# Designing a minibinder for SecB

The target is the bacterial protein-export chaperone SecB.

Target sequence: MSAEATESRSEPGIRLVAGPELTMLEVRKEDAVREFASDHQVEFKLNLGLNRLAPNVLGVELSVQITNLPGVTLAVAYRSVIEIDNPPVDPDALASALKQVGGRVAPSLMYPFIREALVSSLLRAQLPAFVPPIVNFANVFDLATLAVPEARQAGT

Starting binder sequence: SKERDLKITVPLGPRVRRLTLDVRQGDDDLDITVTMILLLDPDEDEEDEEEEEEELEEFERAFKKLREKVKKKIKKQQ

The two are predicted to dock like this:
């Protein structure tokens, strides 16, 4: 055993412990629906949920619900569990690292599964597939962190 | 725990007509909801790669503008 091997394994690492796992898929279609108007507007509601399961473990859920699509219901959710190996000792640094990974990286890896599920569901229902939008989760997360200021209750 | 809901609505581009951001944060969780109003166009599958790159760049510019508006709004509230 060598100190170099021990030191090498002490570096922080990100590990996908579980998932991406399909946790919900809802597809409903009224009998007569075959097409949509080309200028029709739909509501694409995307939800990213981060839930801390342990000090160094984060649950990440990414879901999409499509509404205002006449005669059709579509909803998909995927879940992943991420662990930081050799986490920072500082609990604030650890919390920040988990949020960065869960808010910027994990959803970018999960979204292709959602896009595939949406397209394949439309095709199986014999409906025209539409292209789900490009989502830059780093931009979304940066906006979200601006909207929620850090708590200062203990430090004030 | 502290929870804050912020709703900001802006247009993003020709296909993504509107984006609304809702954020809720607790001690051990963060919930981000993005609602987009999309123009449905199932026959637009022949776009070339250059148009896709331009669309991505437009989204990036729109998000930058949105970020500045959010910063301004938060400063005004404080």
């Amino acid at each position: 055993m060598s100190a170099e091997a021990t030191e090498s394994r002490s570096e922080p690492g990100i590990r996908l412990v579980a998932g991406p796992e399909l946790t919900m898929l809802e597809v409903r279609k009224e009998d007569a629906v075959r097409e949509f108007a080309s200028d029709h507007q739909v509501e694409f509601k995307l939800n990213l949920g981060l839930n801390r399961l342990a000090p160094n473990v984060l649950g990440v859920e990414l879901s999409v619900q499509i509404t205002n699509l006449p005669g059709v219901t579509l909803a998909v959710a995927y879940r992943s569990v991420i662990e930081i190996d050799n986490p920072p000792v500082d609990p604030d640094a650890l919390a920040s690292a988990l949020k960065q990974v869960g808010g910027r990286v994990a959803p970018s890896l999960m979204y292709p599964f959602i896009r595939e599920a949406l397209v394949s569901s439309l095709l199986r229902a014999q409906l025209p597939a539409f292209v789900p939008p490009i989502v830059n989760f780093a931009n979304v997360f940066d906006l979200a962190t601006l909207a929620v200021p850090e708590a200062r209750q203990a430090g004030t | 725990s502290k929870e804050r809901d912020l709703k900001i609505t802006v247009p993003l581009g020709p296909r993504v007509r509107r984006l609304t951001l809702d954020v809720r944060q607790g001690d051990d969780d963060l919930d981000i909801t993005v609602t987009m109003i999309l123009l449905l166009d199932p026959d637009e599958d022949e776009e070339d790669e250059e148009e896709e790159e331009e669309e991505l760049e437009e989204f990036e510019r729109a998000f930058k503008k949105l970020r500045e508006k959010v910063k301004k709004k938060i400063k005004k509230q404080q």

All structures and changes in binding described here come from calculation, not from measurement.

## 1. L21F, L40I, P42F

Problem: What follows from L21F in the binder's second strand, L40I in its third, and P42F in the loop beyond?

Solution: The predicted effect is positive, and this variant becomes the parent sequence. Where P42 touched only target P128, F42 spreads across a largely nonpolar patch including F36, V42 and F130, and forms a backbone hydrogen bond with H40. Binder I40 now meets target F44 and P133, while F21 adds target V140. Greater hydrophobic burial is a plausible cause, though the pose also shifts.

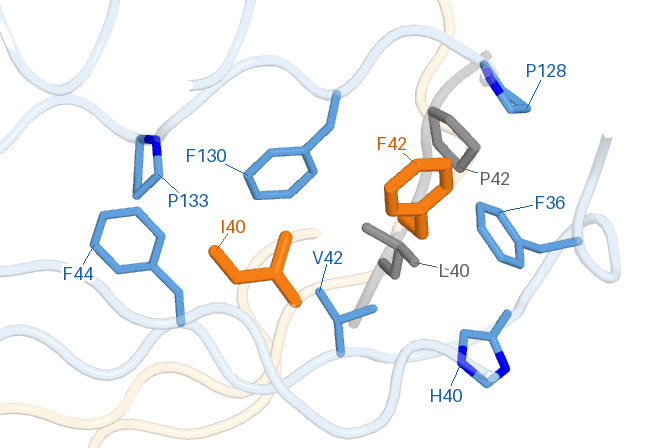
L40I and P42F near target F36, V42 and F130, with old side chains gray, new ones orange and target residues blue. Throughout, dashed lines are the polar contacts of just the one model drawn; the text follows the consensus of the predictions, so the two can differ.

## 2. L6F, L39Q, I74L

Problem: How does the binder fare with L6F in the first strand, L39Q in the third, and I74L in the helix?

Solution: Predicted affinity is higher, so all three are kept. Binder L39 merely rested against target Q41, whereas the amide of Q39 hydrogen-bonds to both D39 and Q41, suiting that polar surface. Binder F6 stays on target A147, and L74 settles against L146. The pose moves again, restoring backbone bonds to target L50 and R52.

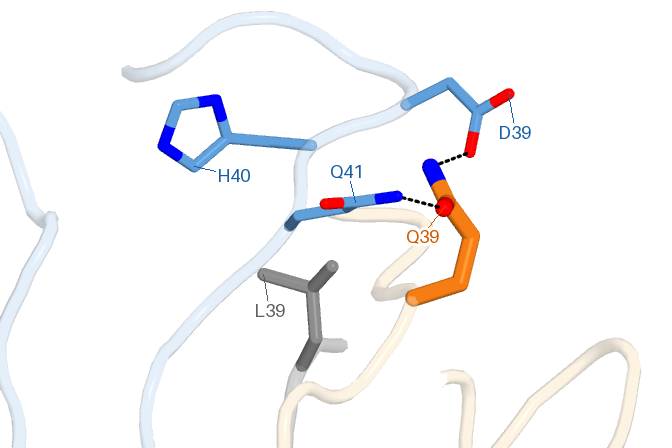
L39Q beside target D39, H40 and Q41.

## 3. I37M, Q39K, R67Q

Problem: What happens when I37M and Q39K in the third strand accompany R67Q in the helix?

Solution: Computed binding goes down, and the parent sequence stands. Binder M37 and Q67 keep their predecessors' contacts, but K39 hardly reaches target D39 and Q41. The lost hydrogen bonds are the likeliest cost, with no salt bridge replacing them.

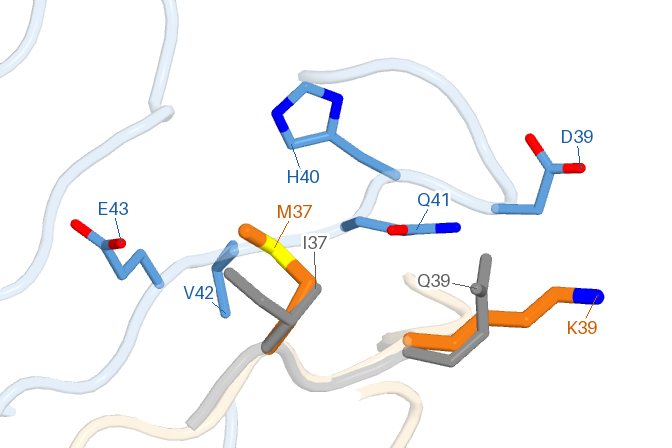
I37M and Q39K near target D39, Q41 and E43.

## 4. I37H, E47Y, V70M

Problem: What about I37H in the third strand, E47Y in the loop, and V70M in the helix?

Solution: The calculation disfavors this variant. Binder H37 trades packing on target Q41 and E43 for a hydrogen bond to E43 and contact with K45. Y47 gains target V131, and M70 extends from target L143 to L146 and A147. However, the pose shifts and backbone bonds to target L50 and R52 break, perhaps outweighing these gains.

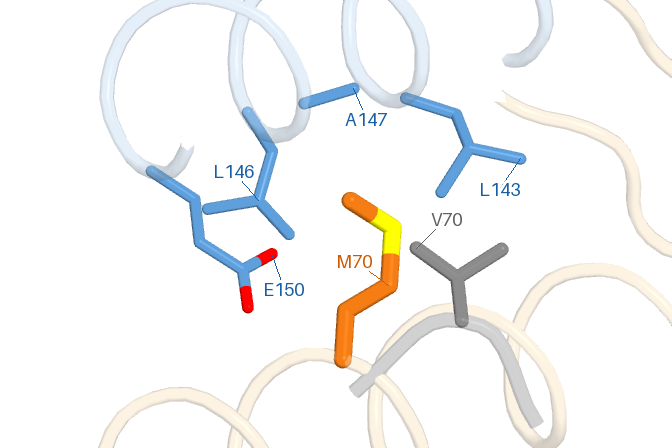
V70M beside target L143, L146 and A147.

## 5. Q25F, Q39R, E47L, E52P

Problem: How do the strand substitutions Q25F and Q39R combine with E47L in the loop and E52P in the helix?

Solution: The variant is predicted to bind far worse and is discarded. Binder R39 forms a salt bridge with target E43 but gives up glutamine's hydrogen bonds. F25 stays on target V148, while L47 and P52 scarcely touch SecB. Proline may disturb the helix, and the shifted pose loses the backbone bond to target R52.

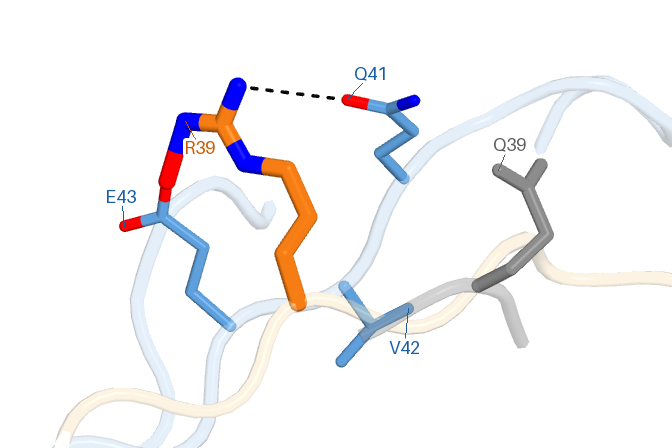
Q39R near target Q41, V42 and E43.

## 6. D5F, F6L, V34P

Problem: What comes of D5F and F6L in the first strand, with V34P in the third?

Solution: The predicted effect is negative, leaving the parent sequence in place. Binder F5 gains target P149 and R152, and L6 still meets A147. P34 retains a backbone bond to target L46, but packs there instead of on V140. Proline lacks an amide hydrogen and generally suits a paired strand poorly.

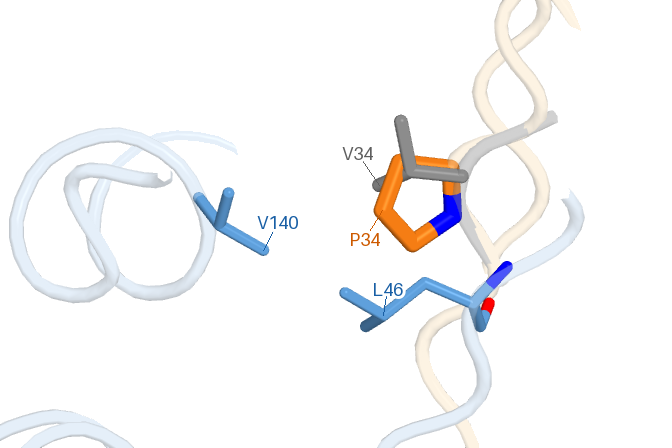
V34P with target L46 and V140.

## 7. V34I, I37L, L56Q, L74V

Problem: What results from V34I and I37L in the third strand, plus L56Q and L74V in the helix?

Solution: This variant is favored by the calculation and becomes the parent sequence. Binder L56 only grazed target I134, whereas Q56 lies against it and hydrogen-bonds to its backbone. I34 and L37 preserve existing contacts, and V74 moves from target L146 to A147. Binder R18 also gains a salt bridge with target E43. The new polar contacts may help, but no single substitution can be credited.

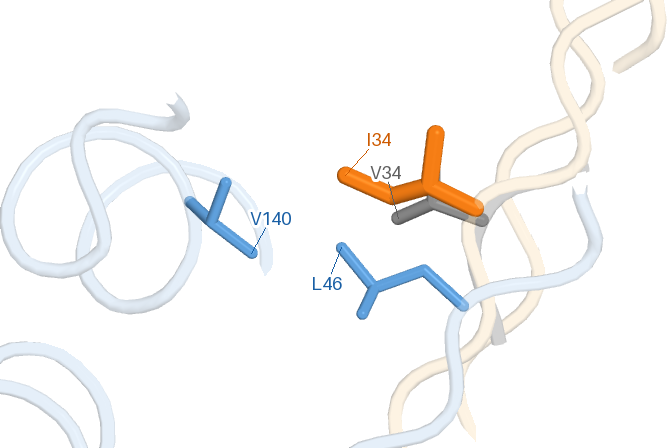
V34I with target L46 and V140.

## 8. Q39L, D41P, F42L, L66A

Problem: How does the design respond to Q39L and D41P in the third strand, F42L in the loop, and L66A in the helix?

Solution: Predicted affinity is much lower, so none is kept. Of the broad patch that binder F42 covered, L42 retains only target F36. L39 cannot make glutamine's hydrogen bonds, A66 nearly loses target L143, and P41, like the aspartate it replaces, makes little contact. Lost packing and lost hydrogen bonds probably both matter.

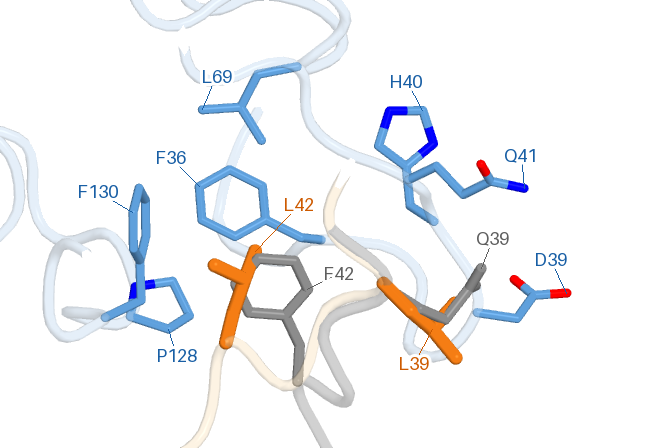
F42L and Q39L near target F36, D39, Q41 and F130.

## 9. M36L, D41R, D43P

Problem: What do M36L and D41R in the third strand do alongside D43P in the loop?

Solution: Computed binding drops sharply, and the parent sequence remains. Binder L36 meets target F44 in place of L46 and P133, and R41 finds no stable partner. P43 loses aspartate's hydrogen bond to target S38, and binder F42 loses its backbone bond there too, suggesting a loosened loop.

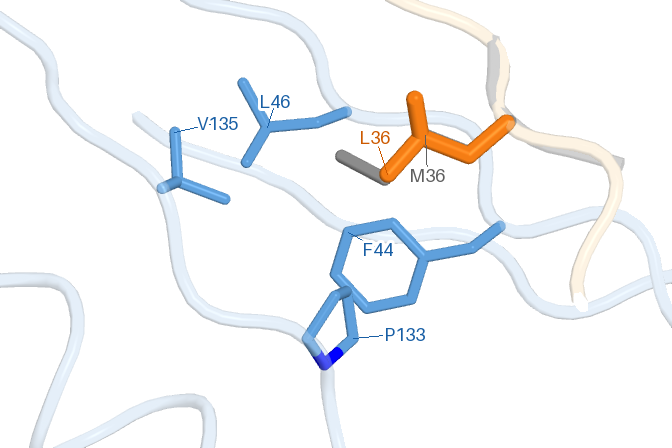
M36L among target F44, L46 and P133.

## 10. D31V, I40R, V70E

Problem: What if the third strand takes D31V and I40R, and the helix V70E?

Solution: The predicted effect is strongly negative, and the variant is dropped. No reliable pose emerges, so any explanation is tentative. In the parent sequence, D31 hydrogen-bonds to target N47, I40 lies on V42, F44 and F130, and V70 on L143 and A147. Charges would be costly to bury at those nonpolar sites.

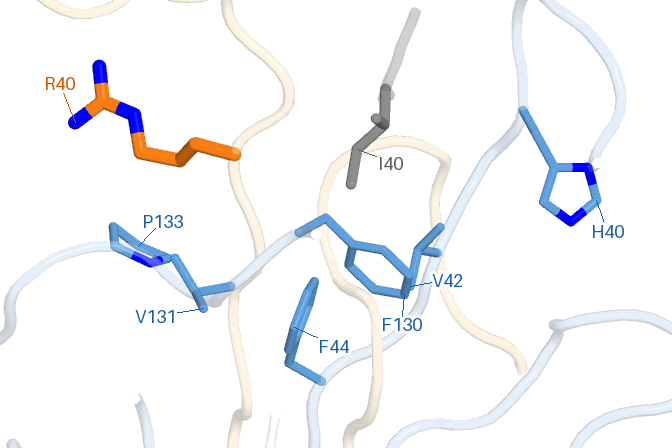
I40R, overlaid on the parent sequence's pose, near target V42, F44 and F130.

## 11. R18H, V23I, L30Q

Problem: Where do R18H and V23I in the second strand and L30Q in the third lead?

Solution: They are strongly disfavored by the calculation and are not kept. Binder H18 loses the salt bridge to target E43, while I23 keeps valine's contacts. Q30 gives up leucine's packing on target L50 and F141 and its backbone bond to L50. A polar side chain seems ill suited to that hydrophobic site.

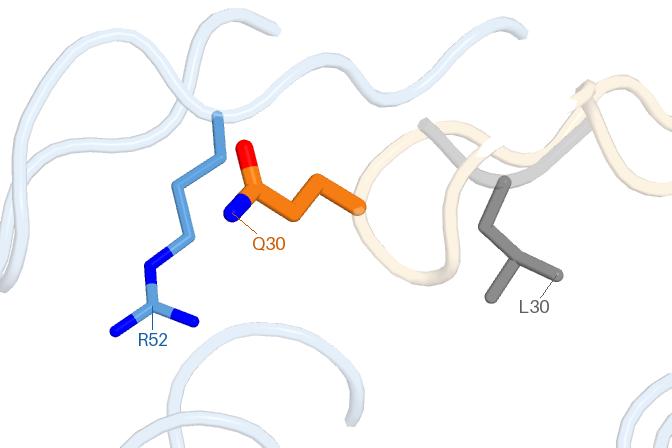
L30Q near target R52.

## 12. R17Q, I32F, L38Y

Problem: What is the effect of R17Q in the second strand with I32F and L38Y in the third?

Solution: The variant is predicted to bind worse, so the parent sequence stays. Binder F32 exchanges target F141 for V140, and Y38 adds V42, both keeping their backbone bonds. Q17 gains a hydrogen bond to target Q41, but binder Q39 loses its bonds to D39 and Q41, which may be a poor trade.

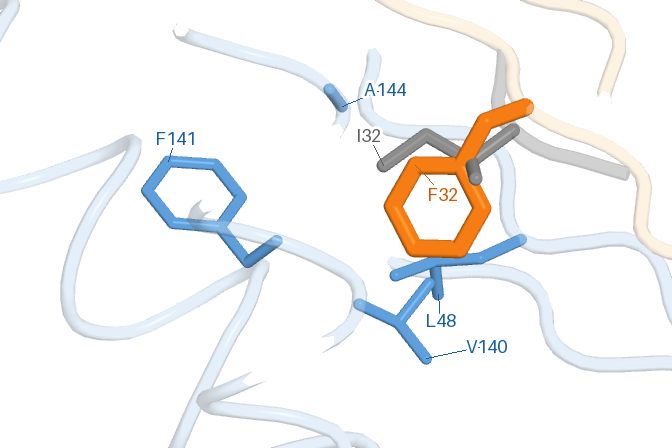
I32F among target L48, V140, F141 and A144.

## 13. M36K, L38W, Q56A

Problem: How do M36K and L38W in the third strand fare with Q56A in the helix?

Solution: Predicted affinity falls steeply, and all are rejected. Binder W38 reaches beyond target F44 to F130, P132 and P133. However, K36 loses methionine's packing on target L46 and P133, and A56 lets go of I134. Contacts with target A144 and A147 also disappear, so the larger ring evidently does not compensate.

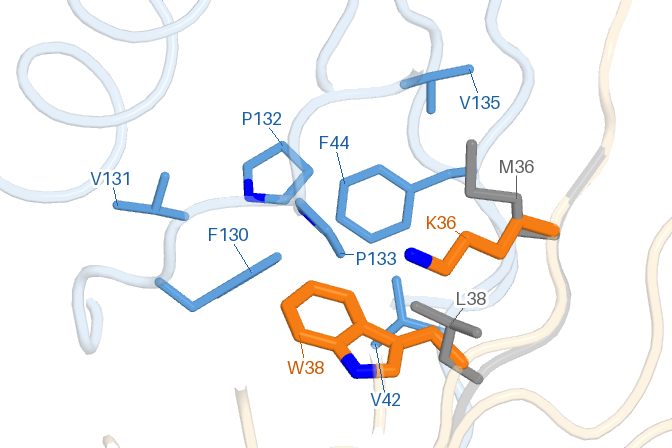
L38W and M36K near target F44, F130 and P133.

## 14. Q25I, Q39I, F63V

Problem: What follows from Q25I and Q39I in the strands and F63V in the helix?

Solution: Computed binding goes far down, leaving the parent sequence unchanged. Binder I25 still meets target V148, but I39 forfeits the hydrogen bonds to D39 and Q41. F63 covered target N139, V140 and L143, whereas V63 only brushes N139, probably leaving a gap between the helices.

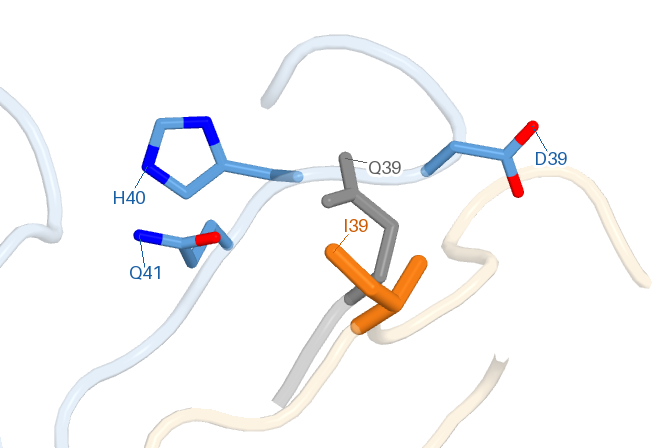
Q39I beside target D39, H40 and Q41.

## 15. F6L, L37V, Q39L

Problem: What happens with F6L in the first strand and L37V and Q39L in the third?

Solution: The predicted effect is negative, and the variant is set aside. Binder L6 and V37 keep the same partners. L39 lies against target D39, H40 and Q41 without hydrogen bonding, and the salt bridge to target E43 is lost. Nonpolar contact again seems an inadequate replacement for glutamine.

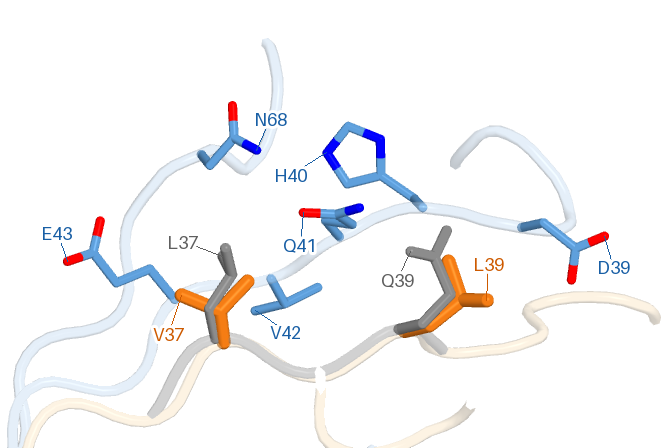
Q39L and L37V near target D39, Q41 and E43.

## 16. R4D, F21Y, D31P, Q39K

Problem: How does the binder respond to R4D, F21Y, D31P and Q39K, spread over its three strands?

Solution: The calculation strongly disfavors them, and none is adopted. With no trustworthy pose, the cause is uncertain. In the parent sequence, R4 touches target V148, and D31 and Q39 supply hydrogen bonds. Proline could distort the third strand, while Y21 brings a hydroxyl toward nonpolar target L143 and A144.

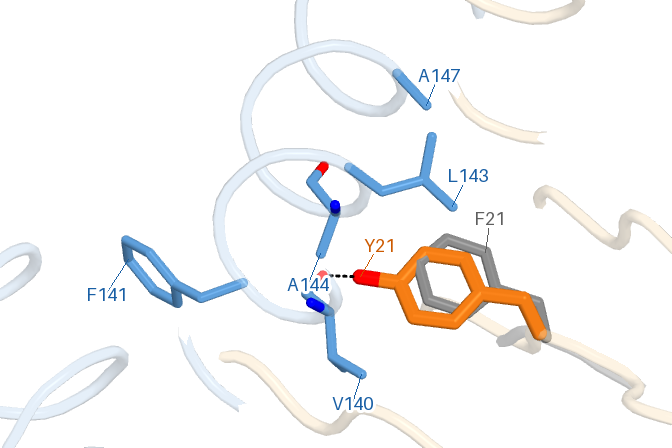
F21Y near target V140, L143 and A144.

## 17. L30Q, I32P, M36W, L37T

Problem: What comes of placing L30Q, I32P, M36W and L37T together in the third strand?

Solution: This variant is predicted to bind much worse and is not retained. Its placement is too uncertain to read contacts from. Binder I32 had paired with the backbone of target L48, which proline could disrupt. Q30 removes a hydrophobic contact, W36 may crowd target L46, and T37 shortens a side chain lying on Q41 and E43.

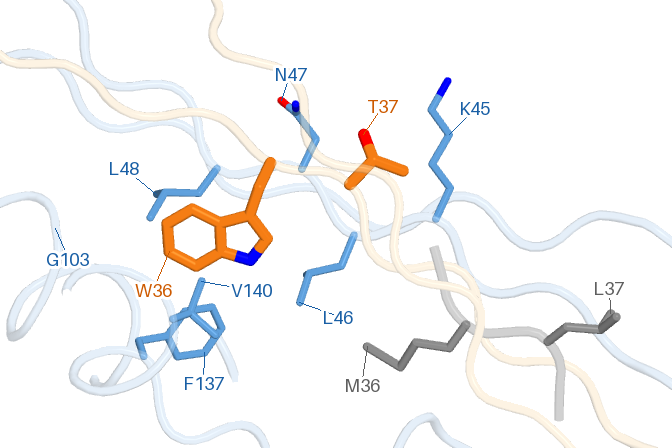
M36W and L37T, overlaid on the parent sequence's pose, near target K45, L46 and V140.

## 18. L30A, L37A, F42V

Problem: What do L30A and L37A in the third strand and F42V in the loop bring?

Solution: Predicted affinity is far lower, and the parent sequence stands. Binder A30 hardly touches target L50, A37 leaves Q41 and E43, and V42 keeps only F36. All three side chains shrink, so lost packing is the natural explanation.

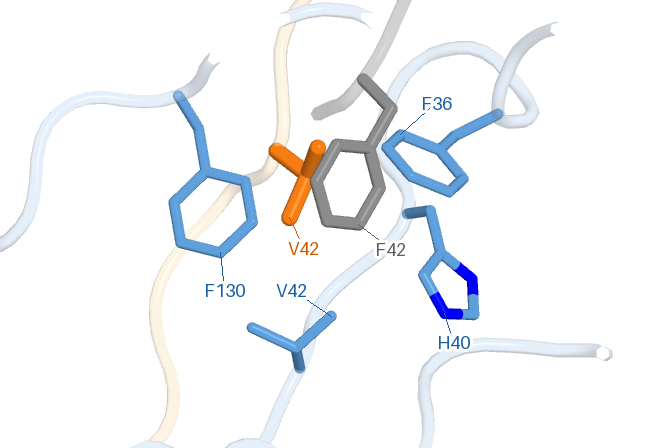
F42V near target F36, H40, V42 and F130.

## What SecB asks of a binder

Variant 7 is the best design overall, predicted to bind far better than the start, with a confidently modelled interface. It carries L6F, L21F, V34I, I37L, L39Q, L40I, P42F, L56Q and I74V.

Final binder sequence: SKERDFKITVPLGPRVRRLTFDVRQGDDDLDITITMLLQIDFDEDEEDEEEEEEEQEEFERAFKKLREKVKKKVKKQQ

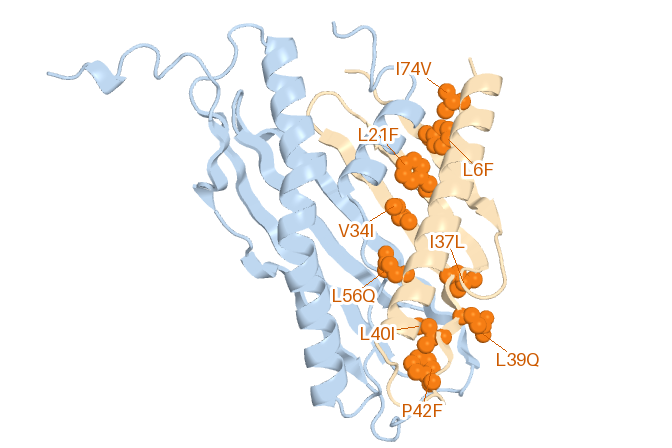
The final complex, with SecB pale blue, the binder pale orange, and side chains that differ from the start as orange spheres.

The predictions favor a binder whose third strand pairs with the target backbone from H40 to L50, with hydrophobic side chains at binder positions 30, 32, 34, 36, 38 and 40. Beyond that strand, they favor phenylalanine at 42, covering target F36 and F130. Binder F21, F63, L66 and V70 supply nonpolar cover for the target helix around L143.

Polar contacts appear most useful as glutamine at binder 39, facing target D39 and Q41, and at 56, facing the I134 backbone, supported by binder R18 at target E43 and D43 at target S38.

Because substitutions always came in groups, each preference is an inference. With that caution, the calculations argue against proline in the pairing strand, charges at nonpolar sites, smaller side chains at 30, 42 or 63, and replacing Q39 or M36.